# A minibinder against a colicin-like immunity protein

The target was a self-protective colicin-like immunity protein from Lachnospiraceae, and the binder was a helical protein of 90 residues.

Target sequence: MYYDELVQLIEKVLNGDFEKKVLEQYMEETFDFEKIYDSDDELLTDVFFTLKHYLSGEEEVNKKEWLYLKKCLLGRCGYSMEEKMRVITE

Starting binder: GVEEFLEFYEKLKKTPADTLLEKTLEFVKFLKKNGIKAHHGVTQAKKLVIRFLKEKRVKGFDLRKLMLEEHTYEEFEELIKEVMEIAAAN

Predicted complex (target, then binder):
Amino acid sequence: MYYDELVQLIEKVLNGDFEKKVLEQYMEETFDFEKIYDSDDELLTDVFFTLKHYLSGEEEVNKKEWLYLKKCLLGRCGYSMEEKMRVITE
Amino acid sequence: GVEEFLEFYEKLKKTPADTLLEKTLEFVKFLKKNGIKAHHGVTQAKKLVIRFLKEKRVKGFDLRKLMLEEHTYEEFEELIKEVMEIAAAN
């Protein structure tokens, strides 16, 4: 659910071809937060919150984190918060 | 550092719902004190609050505050306390 949309957002962030307000509006129009809440999908939830936090503020997100999340969304690895933290610190 | 963060988080995953929010508040204070970036700390803490809301079937909490709003650590501490008050009234 929503994986293709999230991959596209991450790709725009990685490429640098975006305006934060434009992507924030896209997220608001595209994602039903109640469905995300109901999903029990930790990967979906992590990516949703990480994008919202990044797009609404000035706190940077490590490129390795974006690449890990994208890899998981594409089904190329399993998601765990433990593995995410290992990837972004090593 | 990261090992202490992961150890704390792993314990929280096993924490019963009855004490989960109090332990989540301790976790948030730990993350803030240790300088963990808000998008990491708040994002993970939101997952724990979602788990609490579902396990306790909390009614009357405005889910938009959790899912759609951004939070500093201080703002998120106040959100946790709001959820505790609402849950106690149920």

The site was mostly helical. It included an aromatic patch (target Phe33, Tyr37 and Phe49), an acidic stretch (target Asp40, Glu42 and Asp46) and a helix bearing target Met81 and Met85. Binder helix 3 made contacts across the site, supported by helices 1 and 4.

All structures and outcomes here were computed predictions, untested by experiment. Each variant made one change to the working design, the best so far, and was compared with it.

## Helix 4 and the aromatic patch

Binder Met67 was changed to Asp, and predicted binding strength was far lower than for the working design. Methionine had rested against target Phe33, Ile36, Tyr37 and Phe49. Aspartate kept only Phe33 of these, adding a salt bridge and a backbone hydrogen bond to target Lys52, and the binder shifted on the target. The ion pair probably could not repay the cost of a short, charged side chain beside a nonpolar surface.

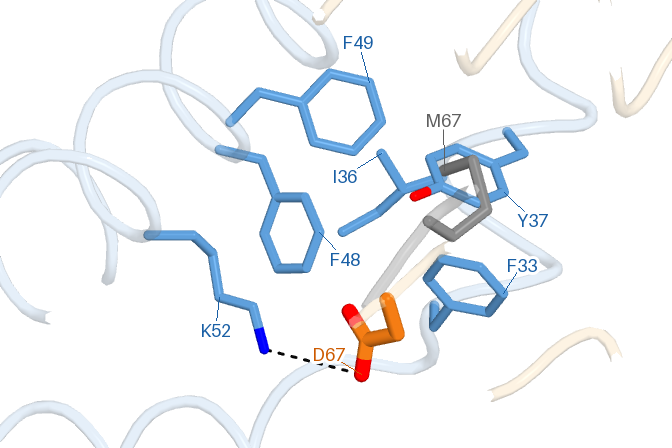
Binder Met67 (gray) to Asp (orange), with target Phe33, Ile36, Tyr37, Phe49 and Lys52 in blue. Here and below, any dashes link polar atoms that lie close in one sampled model; some don't hold up in repeat predictions, and the text doesn't count them.

In the model, Met67 to Lys appeared to leave the binder much worse at binding the target. Lysine retained target Tyr37 and formed a salt bridge with target Glu34, but lost the rest of the patch, and the binder again moved. Both charges had fared badly, which suggested a need for nonpolar packing here.

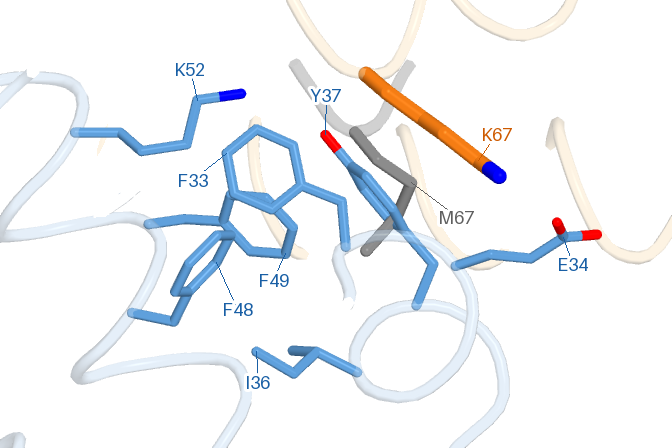
Binder Met67 to Lys, with target Phe33, Glu34, Tyr37 and Phe49.

For this binder, Met67 to Phe was predicted to be binding-neutral. The ring preserved all four of methionine's partners and reached target Phe48, while hydrogen bonds to target Glu59 and Lys52 were lost elsewhere. The patch apparently accepted a larger hydrophobic group without rewarding it, and Met67 stayed.

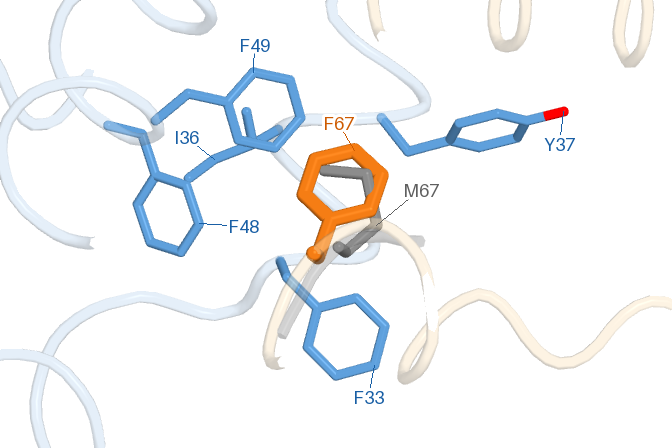
Binder Met67 to Phe, with target Phe33, Ile36, Tyr37, Phe48 and Phe49.

## Helix 3 and the acidic stretch

Against the working design, the Lys47 to Phe variant won on predicted affinity. Lysine had lain against target Thr45 and Asp46, with a salt bridge to Asp46 and a hydrogen bond to target Tyr79. Phenylalanine gave up both polar bonds, kept the packing and extended it to target Glu42 and Met81, while binder Phe5 and Leu6 lost touch with Met81.

A salt bridge must pay for stripping water from two charges, so a ring covering more surface may have been the better bargain, even among acidic residues. Phe47 was carried forward.

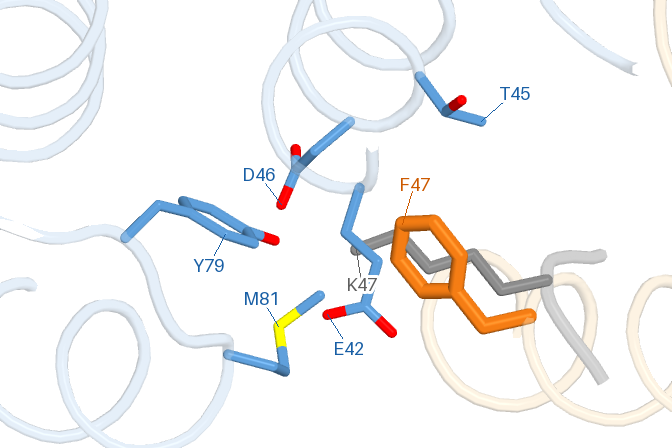
Binder Lys47 to Phe, with target Glu42, Thr45, Asp46, Tyr79 and Met81.

## Beside target Phe33 and behind the interface

With binder Arg64 changed to Lys, computed binding strength seemed level with the working design. Both side chains leaned on target Phe33, as either long, positively charged residue can do against a ring. Arg64 was retained.

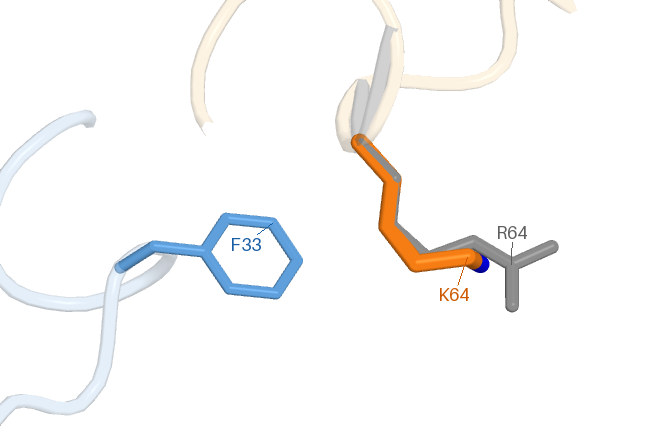
Binder Arg64 to Lys, with target Phe33.

Leu31 to Ala, in binder helix 2, left the modelled design better at binding the target. Neither residue made steady contact with the target. Elsewhere, binder Leu6 and His40 gained contact with target Met85, and binder His39 gained a hydrogen bond to target Glu65. The smaller side chain may have let the helices settle differently, although the contacts did not establish a cause. Ala31 joined Phe47 in the working design.

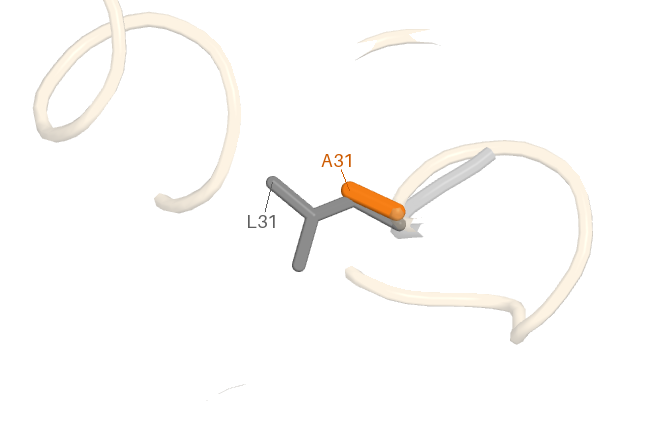
Binder Leu31 to Ala, with no target residue near enough to draw.

Binder Leu68 to Trp, in helix 4, was predicted neither to help nor to hinder binding. Leucine had touched target Phe33, Phe48 and Lys52. Tryptophan kept these, reached target Glu24, Met27 and Glu28, and added a backbone hydrogen bond to Lys52. The wider footprint brought no advantage, perhaps because it partly shielded charged groups from water, and Leu68 remained.

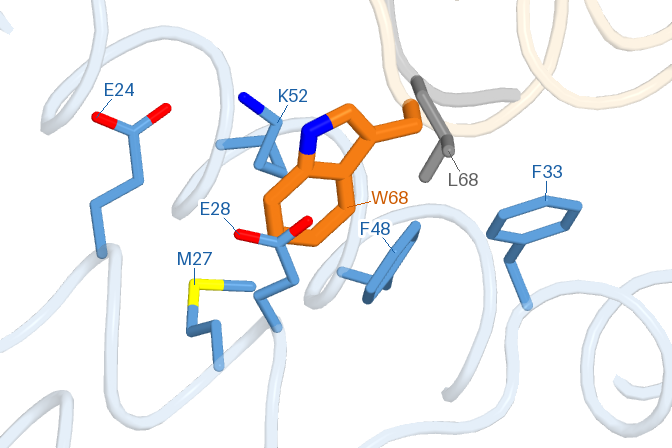
Binder Leu68 to Trp, with target Glu24, Met27, Glu28, Phe33, Phe48 and Lys52.

## Helices 1 and 3 around target Met81

The Phe47 to Met variant tied with the working design on predicted affinity. Methionine held on to target Glu42, Thr45 and Asp46 but not Met81, which binder Phe5 touched again. This suggested that the position valued nonpolar bulk and did not require a ring. Phe47 was kept.

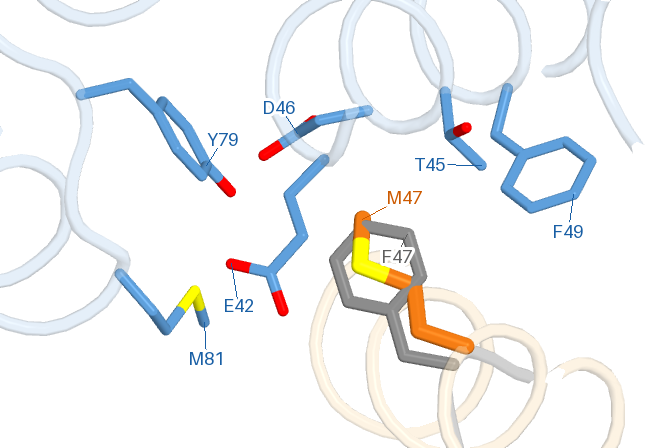
Binder Phe47 to Met, with target Glu42, Thr45, Asp46 and Met81.

Expected binding strength for the Leu6 to Met variant was about that of the working design. From helix 1, leucine had met target Glu82 and Met85. The more flexible methionine also reached target Met81, as did binder Tyr9. The two hydrophobic residues seemed interchangeable despite the added contacts, and Leu6 stayed.

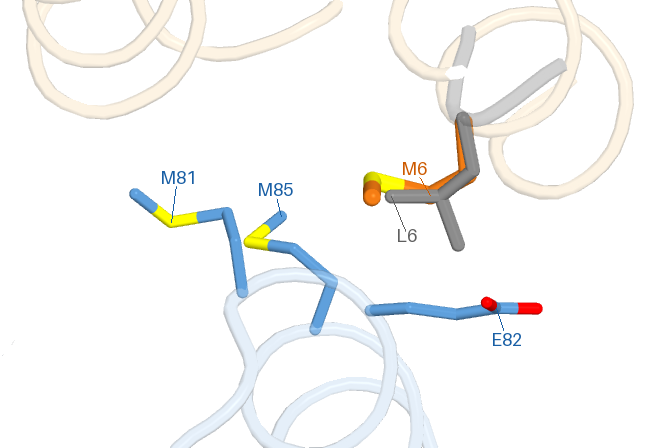
Binder Leu6 to Met, with target Met81, Glu82 and Met85.

## Along helices 3 and 4

In the model, Val42 to Ile in helix 3 left the binder no better or worse at binding. Neither branched side chain steadily touched the target. Binder His39 exchanged a hydrogen bond to target Glu65 for one to target Thr50, and binder Ile50 lost contact with target Phe49. The change was not adopted.

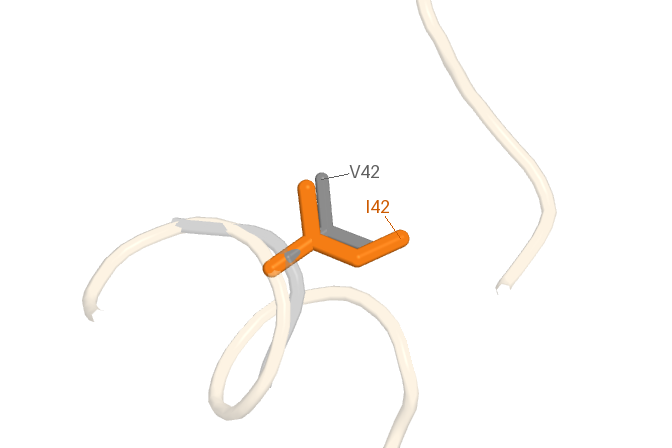
Binder Val42 to Ile, with no target residue near enough to draw.

Binder Leu68 to Asn was computed to be binding-neutral. Asparagine stayed against target Phe33, lost target Phe48 and replaced packing on target Lys52 with a hydrogen bond, which may have compensated. With a small amide and a large indole both tolerated, position 68 looked permissive. Leucine was retained.

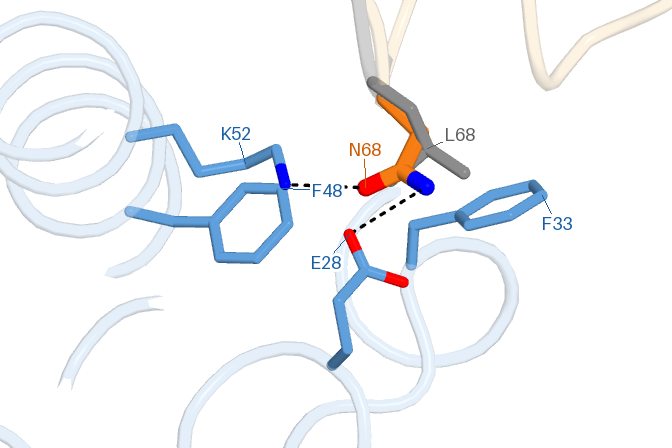
Binder Leu68 to Asn, with target Glu28, Phe33, Phe48 and Lys52.

Against the working design, the Ile50 to Tyr variant lost heavily on predicted affinity. From helix 3, isoleucine had spanned target Tyr37 and Phe49. Tyrosine kept Tyr37 and hydrogen-bonded to target Asp38, but gave up Phe49, and binder His40 parted from target Ile88.

The Phe49 contact had also vanished without penalty in the Val42 to Ile variant, so its loss alone was an unlikely explanation. More plausibly, the long, rigid phenol fitted poorly where a compact side chain had sat. Ile50 stayed.

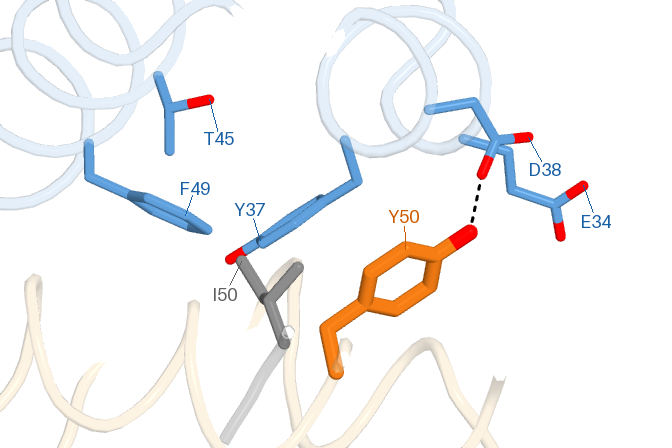
Binder Ile50 to Tyr, with target Tyr37, Asp38, Thr45 and Phe49.

For binder Met67 to Leu, modelled binding strength seemed level with the working design. Leucine touched target Phe33, Tyr37 and Phe49, just as methionine did at this stage. Together with the phenylalanine result, this implied that hydrophobic character mattered more here than exact shape. Met67 was kept.

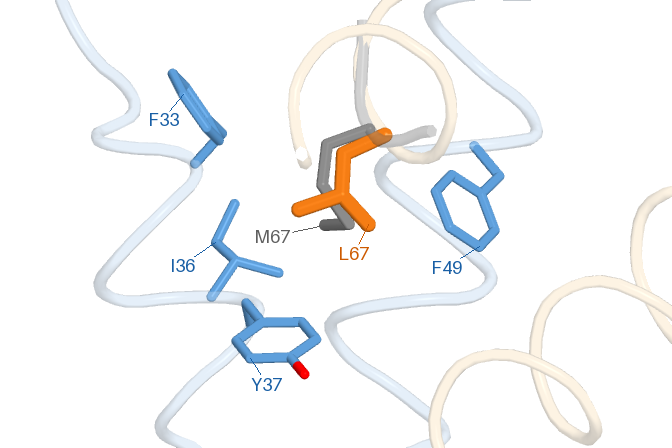
Binder Met67 to Leu, with target Phe33, Ile36, Tyr37 and Phe49.

Arg64 to Leu appeared, in the model, to leave the binder about as good at binding as before. Arginine had rested on target Phe33, whereas leucine only grazed it. Neither the positive charge nor close packing seemed essential at this position, and the working design was unchanged.

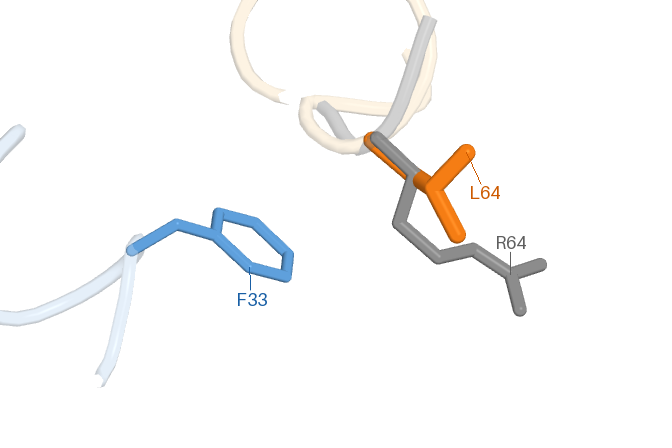
Binder Arg64 to Leu, with target Phe33.

For this binder, Gln44 to Met in helix 3 was predicted to help binding. Both residues lay against target Met81, but a thioether probably suited that nonpolar neighbor better than an amide did.

Helix 1 also gained contacts: binder Glu3 formed a salt bridge with target Arg86, and binder Tyr9 met target Met81 and Glu82. Meanwhile, binder His39 lost its packing on target Thr50 and its hydrogen bond to target Glu65, and binder Ile50 lost target Phe49. Met44 was carried forward.

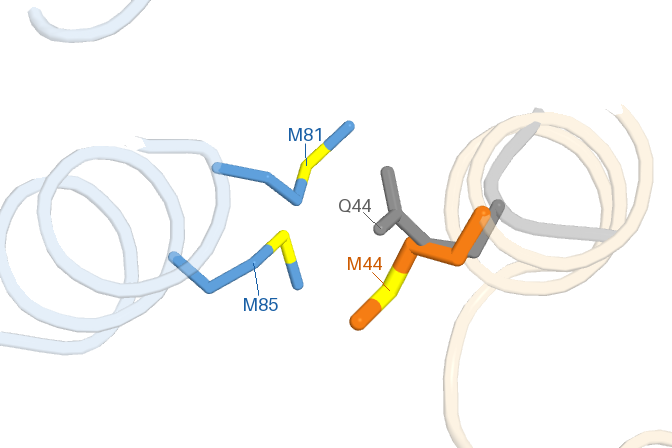
Binder Gln44 to Met, with target Met81 and Met85.

Against the working design that now held Met44, the Arg64 to Lys variant tied on predicted affinity. Lysine again took over arginine's contact with target Phe33, consistent with an undemanding position. Arg64 remained.

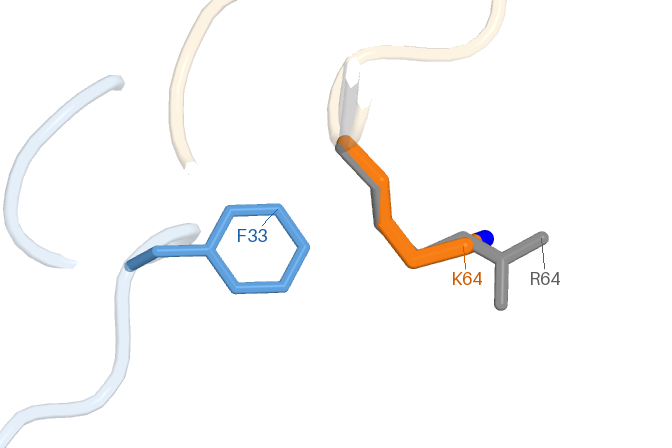
Binder Arg64 to Lys, with target Phe33.

## The whole interface

The best design combined Leu31 to Ala, Gln44 to Met and Lys47 to Phe. It was predicted to bind far better than the starting binder, and its interface was modelled with confidence.

Final binder: GVEEFLEFYEKLKKTPADTLLEKTLEFVKFAKKNGIKAHHGVTMAKFLVIRFLKEKRVKGFDLRKLMLEEHTYEEFEELIKEVMEIAAAN

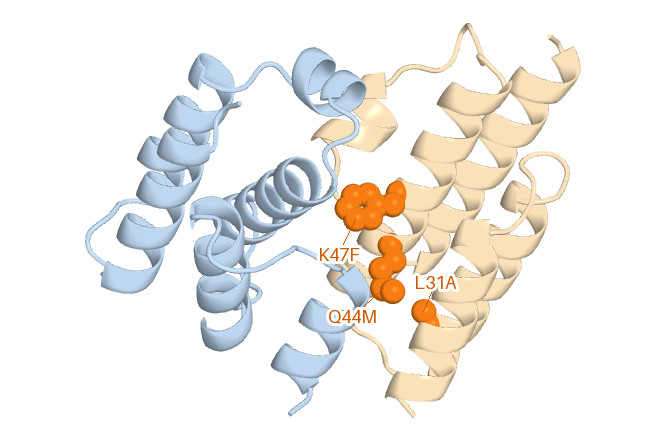
The final complex, with the target pale blue, the binder pale orange and the side chains that differ from the start as orange spheres.

The predictions favored well-fitted nonpolar side chains at binder positions 44, 47, 50 and 67. Position 44 preferred Met to Gln against target Met81, and position 47 preferred Phe or Met to Lys despite its acidic neighbors. On the aromatic patch, position 50 favored compact Ile over Tyr, while position 67 accepted Met, Leu or Phe. Away from the target, Ala was favored over Leu at position 31.

Polar links accompanied this packing, including binder Lys54 to target Asp40 and binder Glu70 to target His53, but no variant tested their worth. Binder positions 6, 42, 64 and 68 tolerated every replacement tried. The changes to avoid, according to the predictions, were a charge at position 67 and tyrosine at position 50, even though each offered a new polar bond.